# A nanobody against ribosomal protein L30

The site on bacterial 50S ribosomal protein L30 offers little greasy surface. Across its strands and loops, a few hydrophobic side chains lie among serines and charged residues, so a binder must cover the nonpolar patches while replacing the hydrogen bonds that polar groups would otherwise make with water. All structures and binding outcomes described here were computed, and none was measured.

Target sequence: MPGIKVKLVSSRAARSKDQLATLKGLGLYKFGQERILPDNPSTLGMCEKLKHMVSWERVSEAPPASMTKARRSKKQEAQA

Starting nanobody: QVQLQESGGGLVQPGGSLRLSCAASGSVSLEDHAGWYRQVPGKERELVATILSDDDTNFADSARGRFTISRGNAKNTVYLQMNNLKPEDTAVYYCWSQGGRYGARVTWGQGTQVTVSS

Modelled complex:
Amino acid sequence: MPGIKVKLVSSRAARSKDQLATLKGLGLYKFGQERILPDNPSTLGMCEKLKHMVSWERVSEAPPASMTKARRSKKQEAQA
Amino acid sequence: QVQLQESGGGLVQPGGSLRLSCAASGSVSLEDHAGWYRQVPGKERELVATILSDDDTNFADSARGRFTISRGNAKNTVYLQMNNLKPEDTAVYYCWSQGGRYGARVTWGQGTQVTVSS
Repeated sequence: MPGIKVKLVSSRAARSKDQLATLKGLGLYKFGQERILPDNPSTLGMCEKLKHMVSWERVSEAPPASMTKARRSKKQEAQA
Repeated sequence: QVQLQESGGGLVQPGGSLRLSCAASGSVSLEDHAGWYRQVPGKERELVATILSDDDTNFADSARGRFTISRGNAKNTVYLQMNNLKPEDTAVYYCWSQGGRYGARVTWGQGTQVTVSS
């Protein structure tokens, strides 16, 4: 299932509580950060709300499933 | 075929400067959000600079103070001026653009190599 790649393309801080909460909902905290999220109305609604600071596109990459089924340590090792 | 074309890459000494150009053709435009990524093989790509639809410019911390971004007069060209280049700036630089305010589609260039060599 394809996902939506979202990117924070503005280095300005969001000004309203709603915008900050929406950025947090997208998992975007700093300039240039990207995430691949599920292609659903919630994701699209957040992107539209932040259209002046977020870029998005549909991509062939699937959004990450659960990081671990039985192997959470593998994820921690990759990050070290 | 190619809708964004980068140029201006090359080999430069530390402390040097390069100006990258991105030209849009066909139905692609650089009127909305546009910018530059770079990627070193084996590392995550990094968003370096953006110029937004209202001409606001934004930069990664690694580029701030050294790089500037601008649009050309015809709104189908974007430039990245890179000054005081460092070996860690060595990467393939990609232009990208986003069109529309809703249901955006992102277009990528083919990339241009920048090498900063001691």

Residues are numbered sequentially along each chain, not by an antibody convention. Each variant was made from, and compared with, the baseline, meaning the best design up to that point.

In the starting model, the nanobody's Leu47, Thr50, Leu52 and Ala60 gathered around target Val9 and Phe31. Its Asn58 hydrogen-bonded to target Ser11, and its Asp56 formed a salt bridge with target Arg12. From CDR3, Trp96, Gln98 and Val106 lay over target Ser55 and Glu57, while His33 in CDR1 bonded to the backbone of target Lys51.

## CDR3 and CDR2 at the edges of the site

Gly100→Gln, in CDR3, was predicted to diminish binding sharply. The glycine had made no lasting contact with the target, and the variant could not be placed reliably, so contacts do not explain the loss. Glycine permits backbone angles that other residues resist, which may have mattered in this version of the loop.

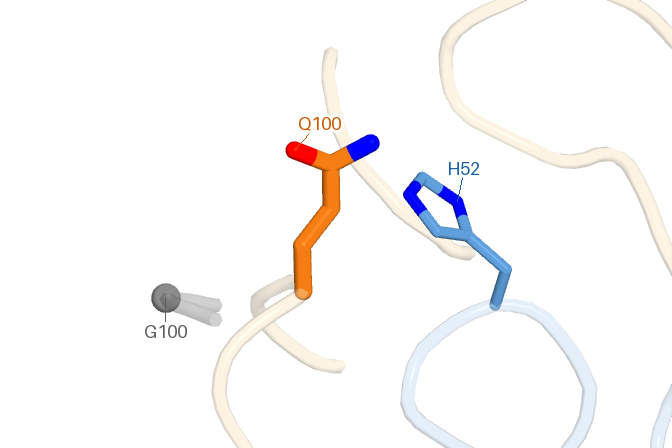
Gly100→Gln near target His52, with the variant laid onto the earlier design's pose; in close-ups the old side chain is gray, the new one orange and target residues blue. Throughout, dashed lines are the polar contacts of just the one model drawn; the text counts only contacts that most of the models share.

With Phe59→Met, in CDR2, predicted affinity fell. The phenylalanine had only grazed target Ser11 and Phe31, and the methionine variant had no dependable binding geometry. The ring may have helped support the nanobody's own structure beside Asn58.

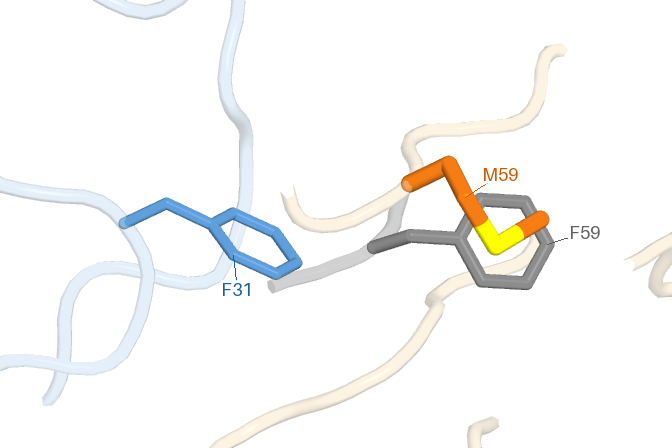
Phe59→Met, shown with target Phe31.

Pairing Leu52→Ile in CDR2 with Gly100→Gln also gave weaker predicted binding. Leu52 had rested against target Val9 and Ser10, and the model could not settle on a position for the double mutant. The drop was smaller than with Gln100 alone, so there was little reason to blame the isoleucine.

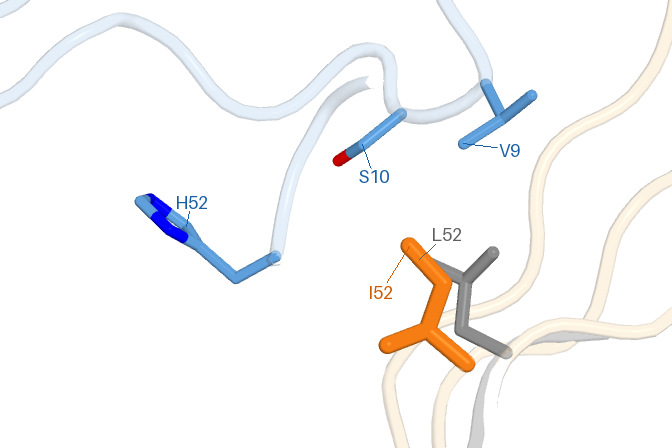
Leu52→Ile, shown with target Val9, Ser10 and His52.

## The strand around target Glu57

Leu52→Ile together with Val106→Ser, in CDR3, was predicted to boost binding. Ile52 only brushed target Val9 and His52, a lighter contact than leucine had made. Val106 had simply leaned on target Glu57, whereas Ser106 hydrogen-bonded to both Lys7 and Glu57 and added a bond from its backbone to Glu57. The nanobody's His33 also gained a bond to target Ser55. A small hydroxyl plausibly suits these charged neighbors better than valine's methyl groups, although the serine was not tested alone. Both mutations entered the baseline.

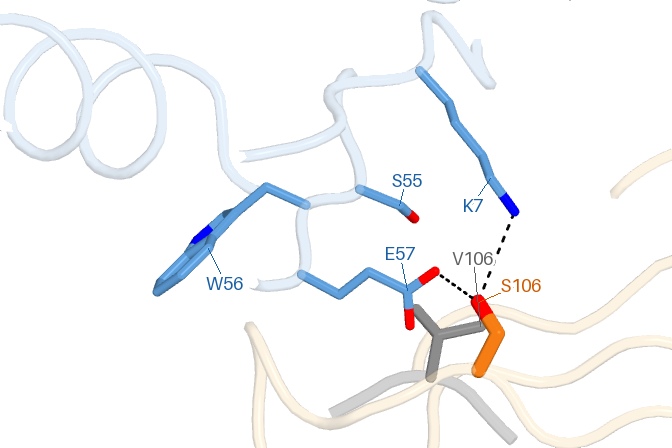
Val106→Ser, shown with target Lys7, Ser55, Trp56 and Glu57.

Predicted affinity decreased when CDR3 received Tyr102→Arg, Gly103→Tyr and Ser106→Tyr. Tyr102 had lain against target Lys51 and Trp56, but arginine kept only a glancing contact with Trp56. Neither new tyrosine engaged the target consistently, so the light touch of Gly103 on Trp56 and Glu57 disappeared along with the Ser106 hydrogen bonds. Bonds from the nanobody's His33 to target Ser55 and from its Gln98 to the Trp56 backbone went too, suggesting that the loop fitted the strand less closely.

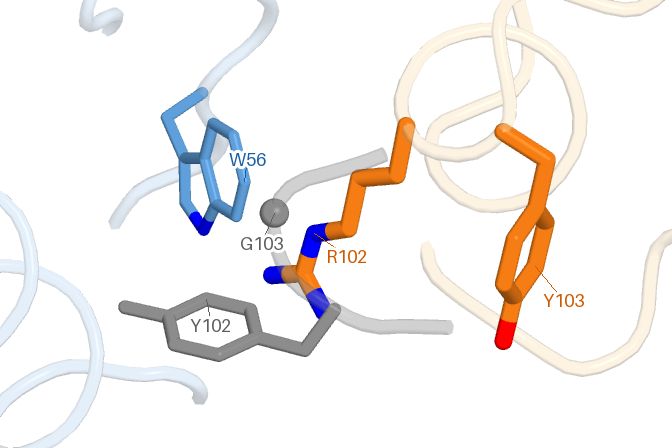
Tyr102→Arg and Gly103→Tyr near target Trp56, with the old binder laid onto the new pose.

For Ile52→Ser, Tyr102→Lys and Ser106→Met, predicted binding was much weaker, and no credible complex emerged. The variant removed a nonpolar side chain beside target Val9, put a positive charge where the tyrosine had met target Lys51, and gave up the hydroxyl that bonded to Lys7 and Glu57. Any of these could have contributed.

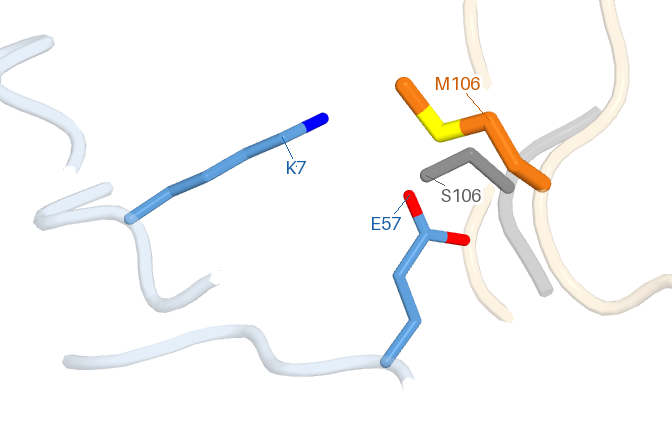
Ser106→Met near target Lys7 and Glu57, with the variant laid onto the earlier design's pose.

## Target Val9 and the neighboring strand

Thr50→Val in CDR2, combined with Tyr102→Phe, made predicted affinity fall steeply and left the binding geometry uncertain. Each mutation removed a hydroxyl while roughly preserving shape. Thr50 had hydrogen-bonded to the backbone of target Val9 while nestling against Val9 and Phe31, and a valine side chain cannot make that bond. This was the likelier cost, since Tyr102 had shown only packing against target Lys51 and Trp56, but the two effects were not separated.

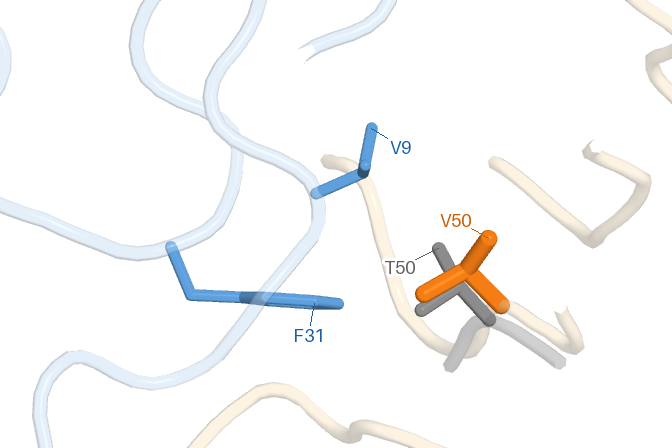
Thr50→Val, shown with target Val9 and Phe31.

The CDR3 combination Trp96→Leu, Tyr102→Ile and Ser106→Ala was predicted to diminish binding greatly. Trp96 had spanned target Lys7, Val9 and Ser55, a reach that leucine would struggle to match. The variant also lost the ring beside target Trp56 and the hydroxyl beside Glu57. With no trustworthy model of the complex, the loss could not be divided among them.

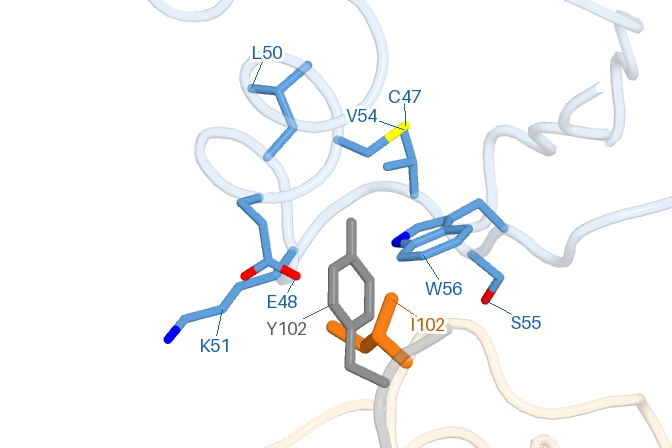
Tyr102→Ile, shown with target Cys47, Glu48, Leu50, Lys51, Val54, Ser55 and Trp56.

Predicted affinity rose with the single CDR2 mutation Ser53→Gly. Neither residue held any regular contact with the target, but the neighboring Ile52 now settled against target Ser10. The gain therefore seemed indirect, perhaps because glycine let the CDR2 turn bend closer to the surface. Gly53 joined the baseline.

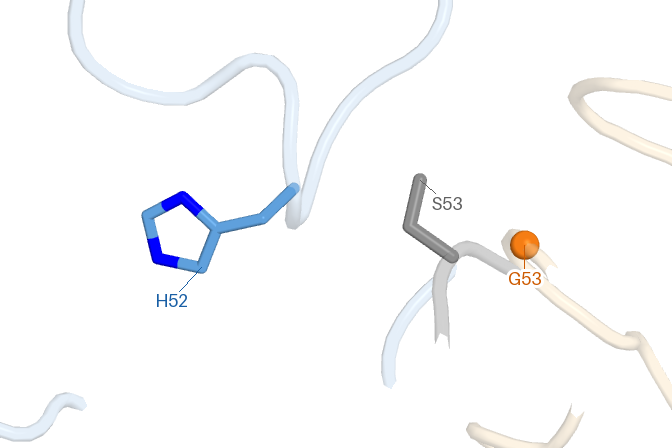
Ser53→Gly, shown with target His52.

Shortening a CDR3 side chain through Gln98→Ser gave weaker predicted binding. Glutamine had hydrogen-bonded to the backbone of target Trp56, whereas serine bonded to Ser55 instead. The bonds were apparently not equivalent, and the longer amide may be needed to reach the strand's backbone.

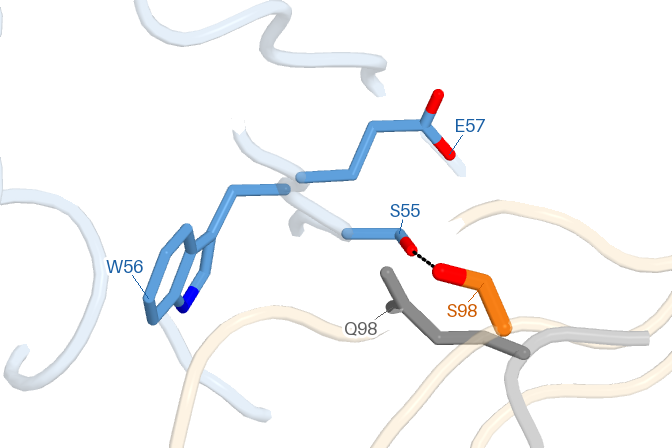
Gln98→Ser, shown with target Ser55, Trp56 and Glu57.

## The loop from target Ser10 to Arg12

A variant carrying His33→Tyr, Asn58→Asp and the reversion Ser106→Val showed a large decrease in predicted affinity. Tyr33 lay on target Val9 and Ser55 and bonded to the His52 backbone, giving up the histidine's bonds to Ser55 and the Lys51 backbone. Asp58 still bonded to target Ser11 and now touched Arg12, but lacked the asparagine's bond to Ser10. Val106 rested on target Glu57 without hydrogen bonding. The nanobody's Ile52 also came away from target Val9 and Ser10, and the backbone of its Phe59 lost a bond to Ser11. The polar network had thinned in several places at once.

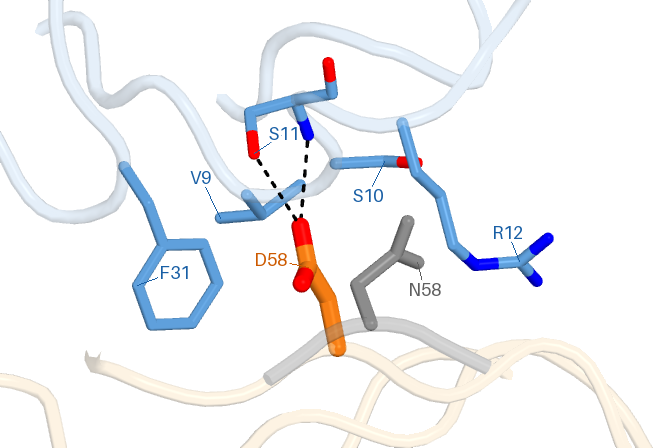
Asn58→Asp, shown with target Val9, Ser10, Ser11, Arg12 and Phe31.

Predicted binding was far weaker with Asp56→Glu and Phe59→Pro, both in CDR2, and the complex was not reliably modelled. Glutamate kept the charge that had paired with target Arg12, though on a longer arm. Proline has no backbone NH and restricts the chain, so it may have disrupted the backbone bond from position 59 to target Ser11.

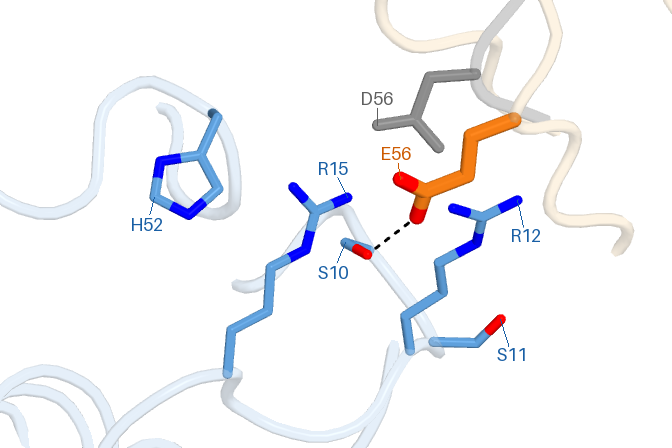
Asp56→Glu, shown with target Ser10, Ser11, Arg12, Arg15 and His52.

When Asn58→Tyr accompanied Gly103→Val, predicted affinity fell a long way. Asn58 had fitted against target Ser10, Ser11 and Phe31, bonding to Ser10 and the Ser11 backbone, while Gly103 had skimmed target Trp56 and Glu57. Added bulk at either position might have pushed the surfaces apart, but the variant's placement was too uncertain to show this.

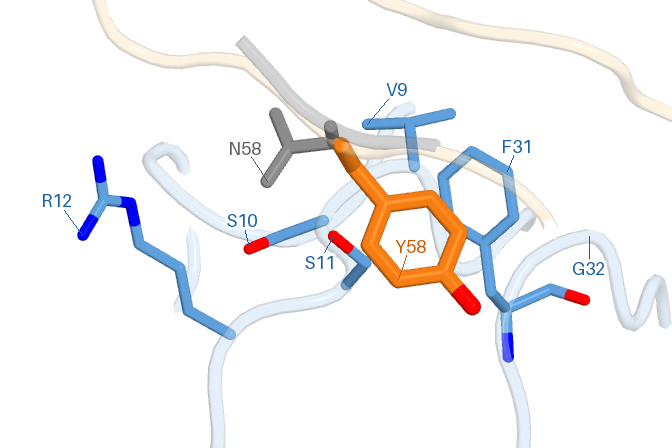
Asn58→Tyr near target Val9 to Arg12, Phe31 and Gly32, with the variant laid onto the earlier design's pose.

## The surface from target Phe31 to Ser55

Ile52→Pro, Trp96→Tyr and Ala104→Glu together were predicted to diminish binding severely, and yielded no well-defined complex. Proline could have distorted CDR2 where the isoleucine met target Val9 and Ser10, and tyrosine offered a smaller ring to Lys7, Val9 and Ser55. In CDR3, Ala104 had lightly touched target Trp56 and Glu57, so a glutamate there risked charge repulsion.

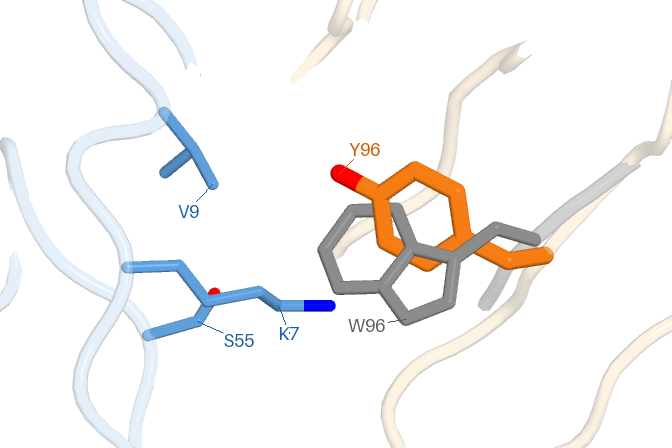
Trp96→Tyr near target Lys7, Val9 and Ser55, with the variant laid onto the earlier design's pose.

Predicted affinity decreased greatly with His33→Pro, Thr50→Ala and Ser106→Leu. The original residues had hydrogen-bonded to the target at Lys51 and Ser55, at Val9, and at Glu57, respectively. None of the new side chains could do so, which may explain why the model found no convincing way to dock the variant.

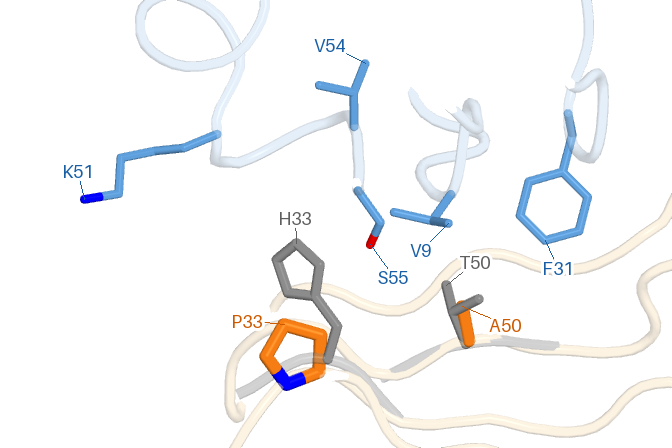
His33→Pro and Thr50→Ala near target Val9, Phe31, Lys51, Val54 and Ser55, with the variant laid onto the earlier design's pose.

Thr50→Trp on its own gave much weaker predicted binding, with the nanobody's position left unresolved. Tryptophan removed the hydroxyl at the target Val9 backbone and probably overfilled the space beside Phe31. The valine and alanine variants had also lacked that hydroxyl, making it the common thread, though only this variant isolated the position.

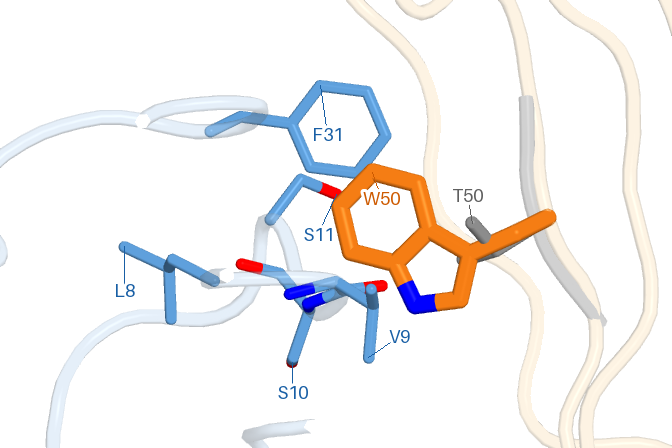
Thr50→Trp near target Leu8 to Ser11 and Phe31, with the variant laid onto the earlier design's pose.

## CDR3 beside target Trp56

Ala34→Thr in CDR1, with Gly100→Gln and Tyr102→Leu, was predicted to boost binding. Position 34 stayed clear of the target, and Gln100 made faint new contacts with target Val54, Ser55 and Trp56. In the baseline, Tyr102 had lain against target Cys47, Lys51 and Trp56 and bonded to the backbones of Cys47 and Val54, yet Leu102 merely grazed Trp56 and Arg58. Framework Tyr37 also lost its bonds to target Lys7 and Glu34. These contacts do not account for the gain. Gln100 had appeared in two earlier losing variants, so its effect probably depended on its surroundings. All three mutations were carried forward.

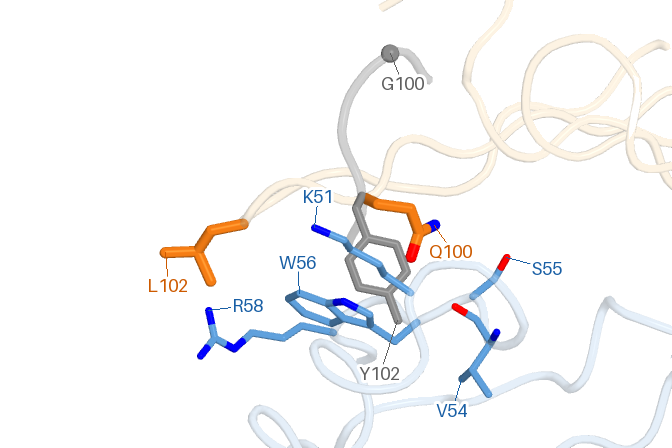
Tyr102→Leu and Gly100→Gln near target Lys51, Val54, Ser55, Trp56 and Arg58, with the old binder laid onto the new pose.

With Asn58→Asp, Gln100→Gly and Leu102→Ile, predicted affinity fell sharply. Asp58 again bonded to target Ser11 but not Ser10. Gly100 only brushed target Lys51, while Ile102 lay against Glu48 and Trp56. The nanobody's Tyr37 regained its bonds to target Lys7 and Glu34, but Ile52 withdrew from target Ser10 and His52, and the Phe59 backbone released Ser11. Both Asp58 variants loosened CDR2 in this way, which suggested, without isolating it, that the neutral amide suits this loop better.

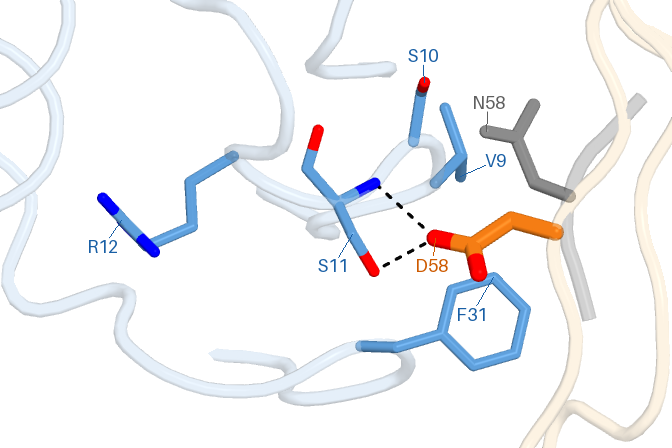
Asn58→Asp, shown with target Val9, Ser10, Ser11, Arg12 and Phe31.

## What the target wants from a binder

The best design carried Ala34→Thr, Leu52→Ile, Ser53→Gly, Gly100→Gln, Tyr102→Leu and Val106→Ser. Its predicted binding was far stronger than that of the starting nanobody, and its interface was modelled with moderate confidence.

Final nanobody: QVQLQESGGGLVQPGGSLRLSCAASGSVSLEDHTGWYRQVPGKERELVATIIGDDDTNFADSARGRFTISRGNAKNTVYLQMNNLKPEDTAVYYCWSQGQRLGARSTWGQGTQVTVSS

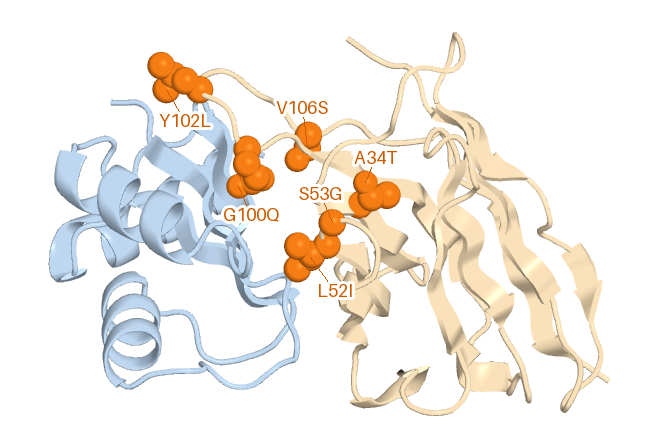
The whole final complex, with the target pale blue, the binder pale orange and the side chains that differ from the start as orange spheres.

The predictions favored nonpolar cover for target Val9 and Phe31, supplied by Leu47, Ile52, Ala60 and the broad ring of Trp96, with a compact hydroxyl at Thr50 to meet the Val9 backbone. Along the target's Ser10 to Arg12 loop, they favored the neutral amide of Asn58, an undisturbed backbone at Phe59 and the negative charge of Asp56. A glycine at 53 appeared to help CDR2 settle there.

On the strand side, the favored binder residues were polar and of fitting length: His33 for target Ser55 and the Lys51 backbone, Gln98 for the Trp56 backbone, and Ser106 for Lys7 and Glu57. Thr34, Gln100 and Leu102 were supported only as a set.

The predictions argued against bulk at position 50, a short serine at 98 and methionine at 59. On weaker evidence from combined mutations, they also disfavored prolines at contact positions, aspartate or tyrosine at 58, smaller side chains at 96, positive charge at 102, and replacing the hydroxyl at 50 or 106 with a nonpolar group.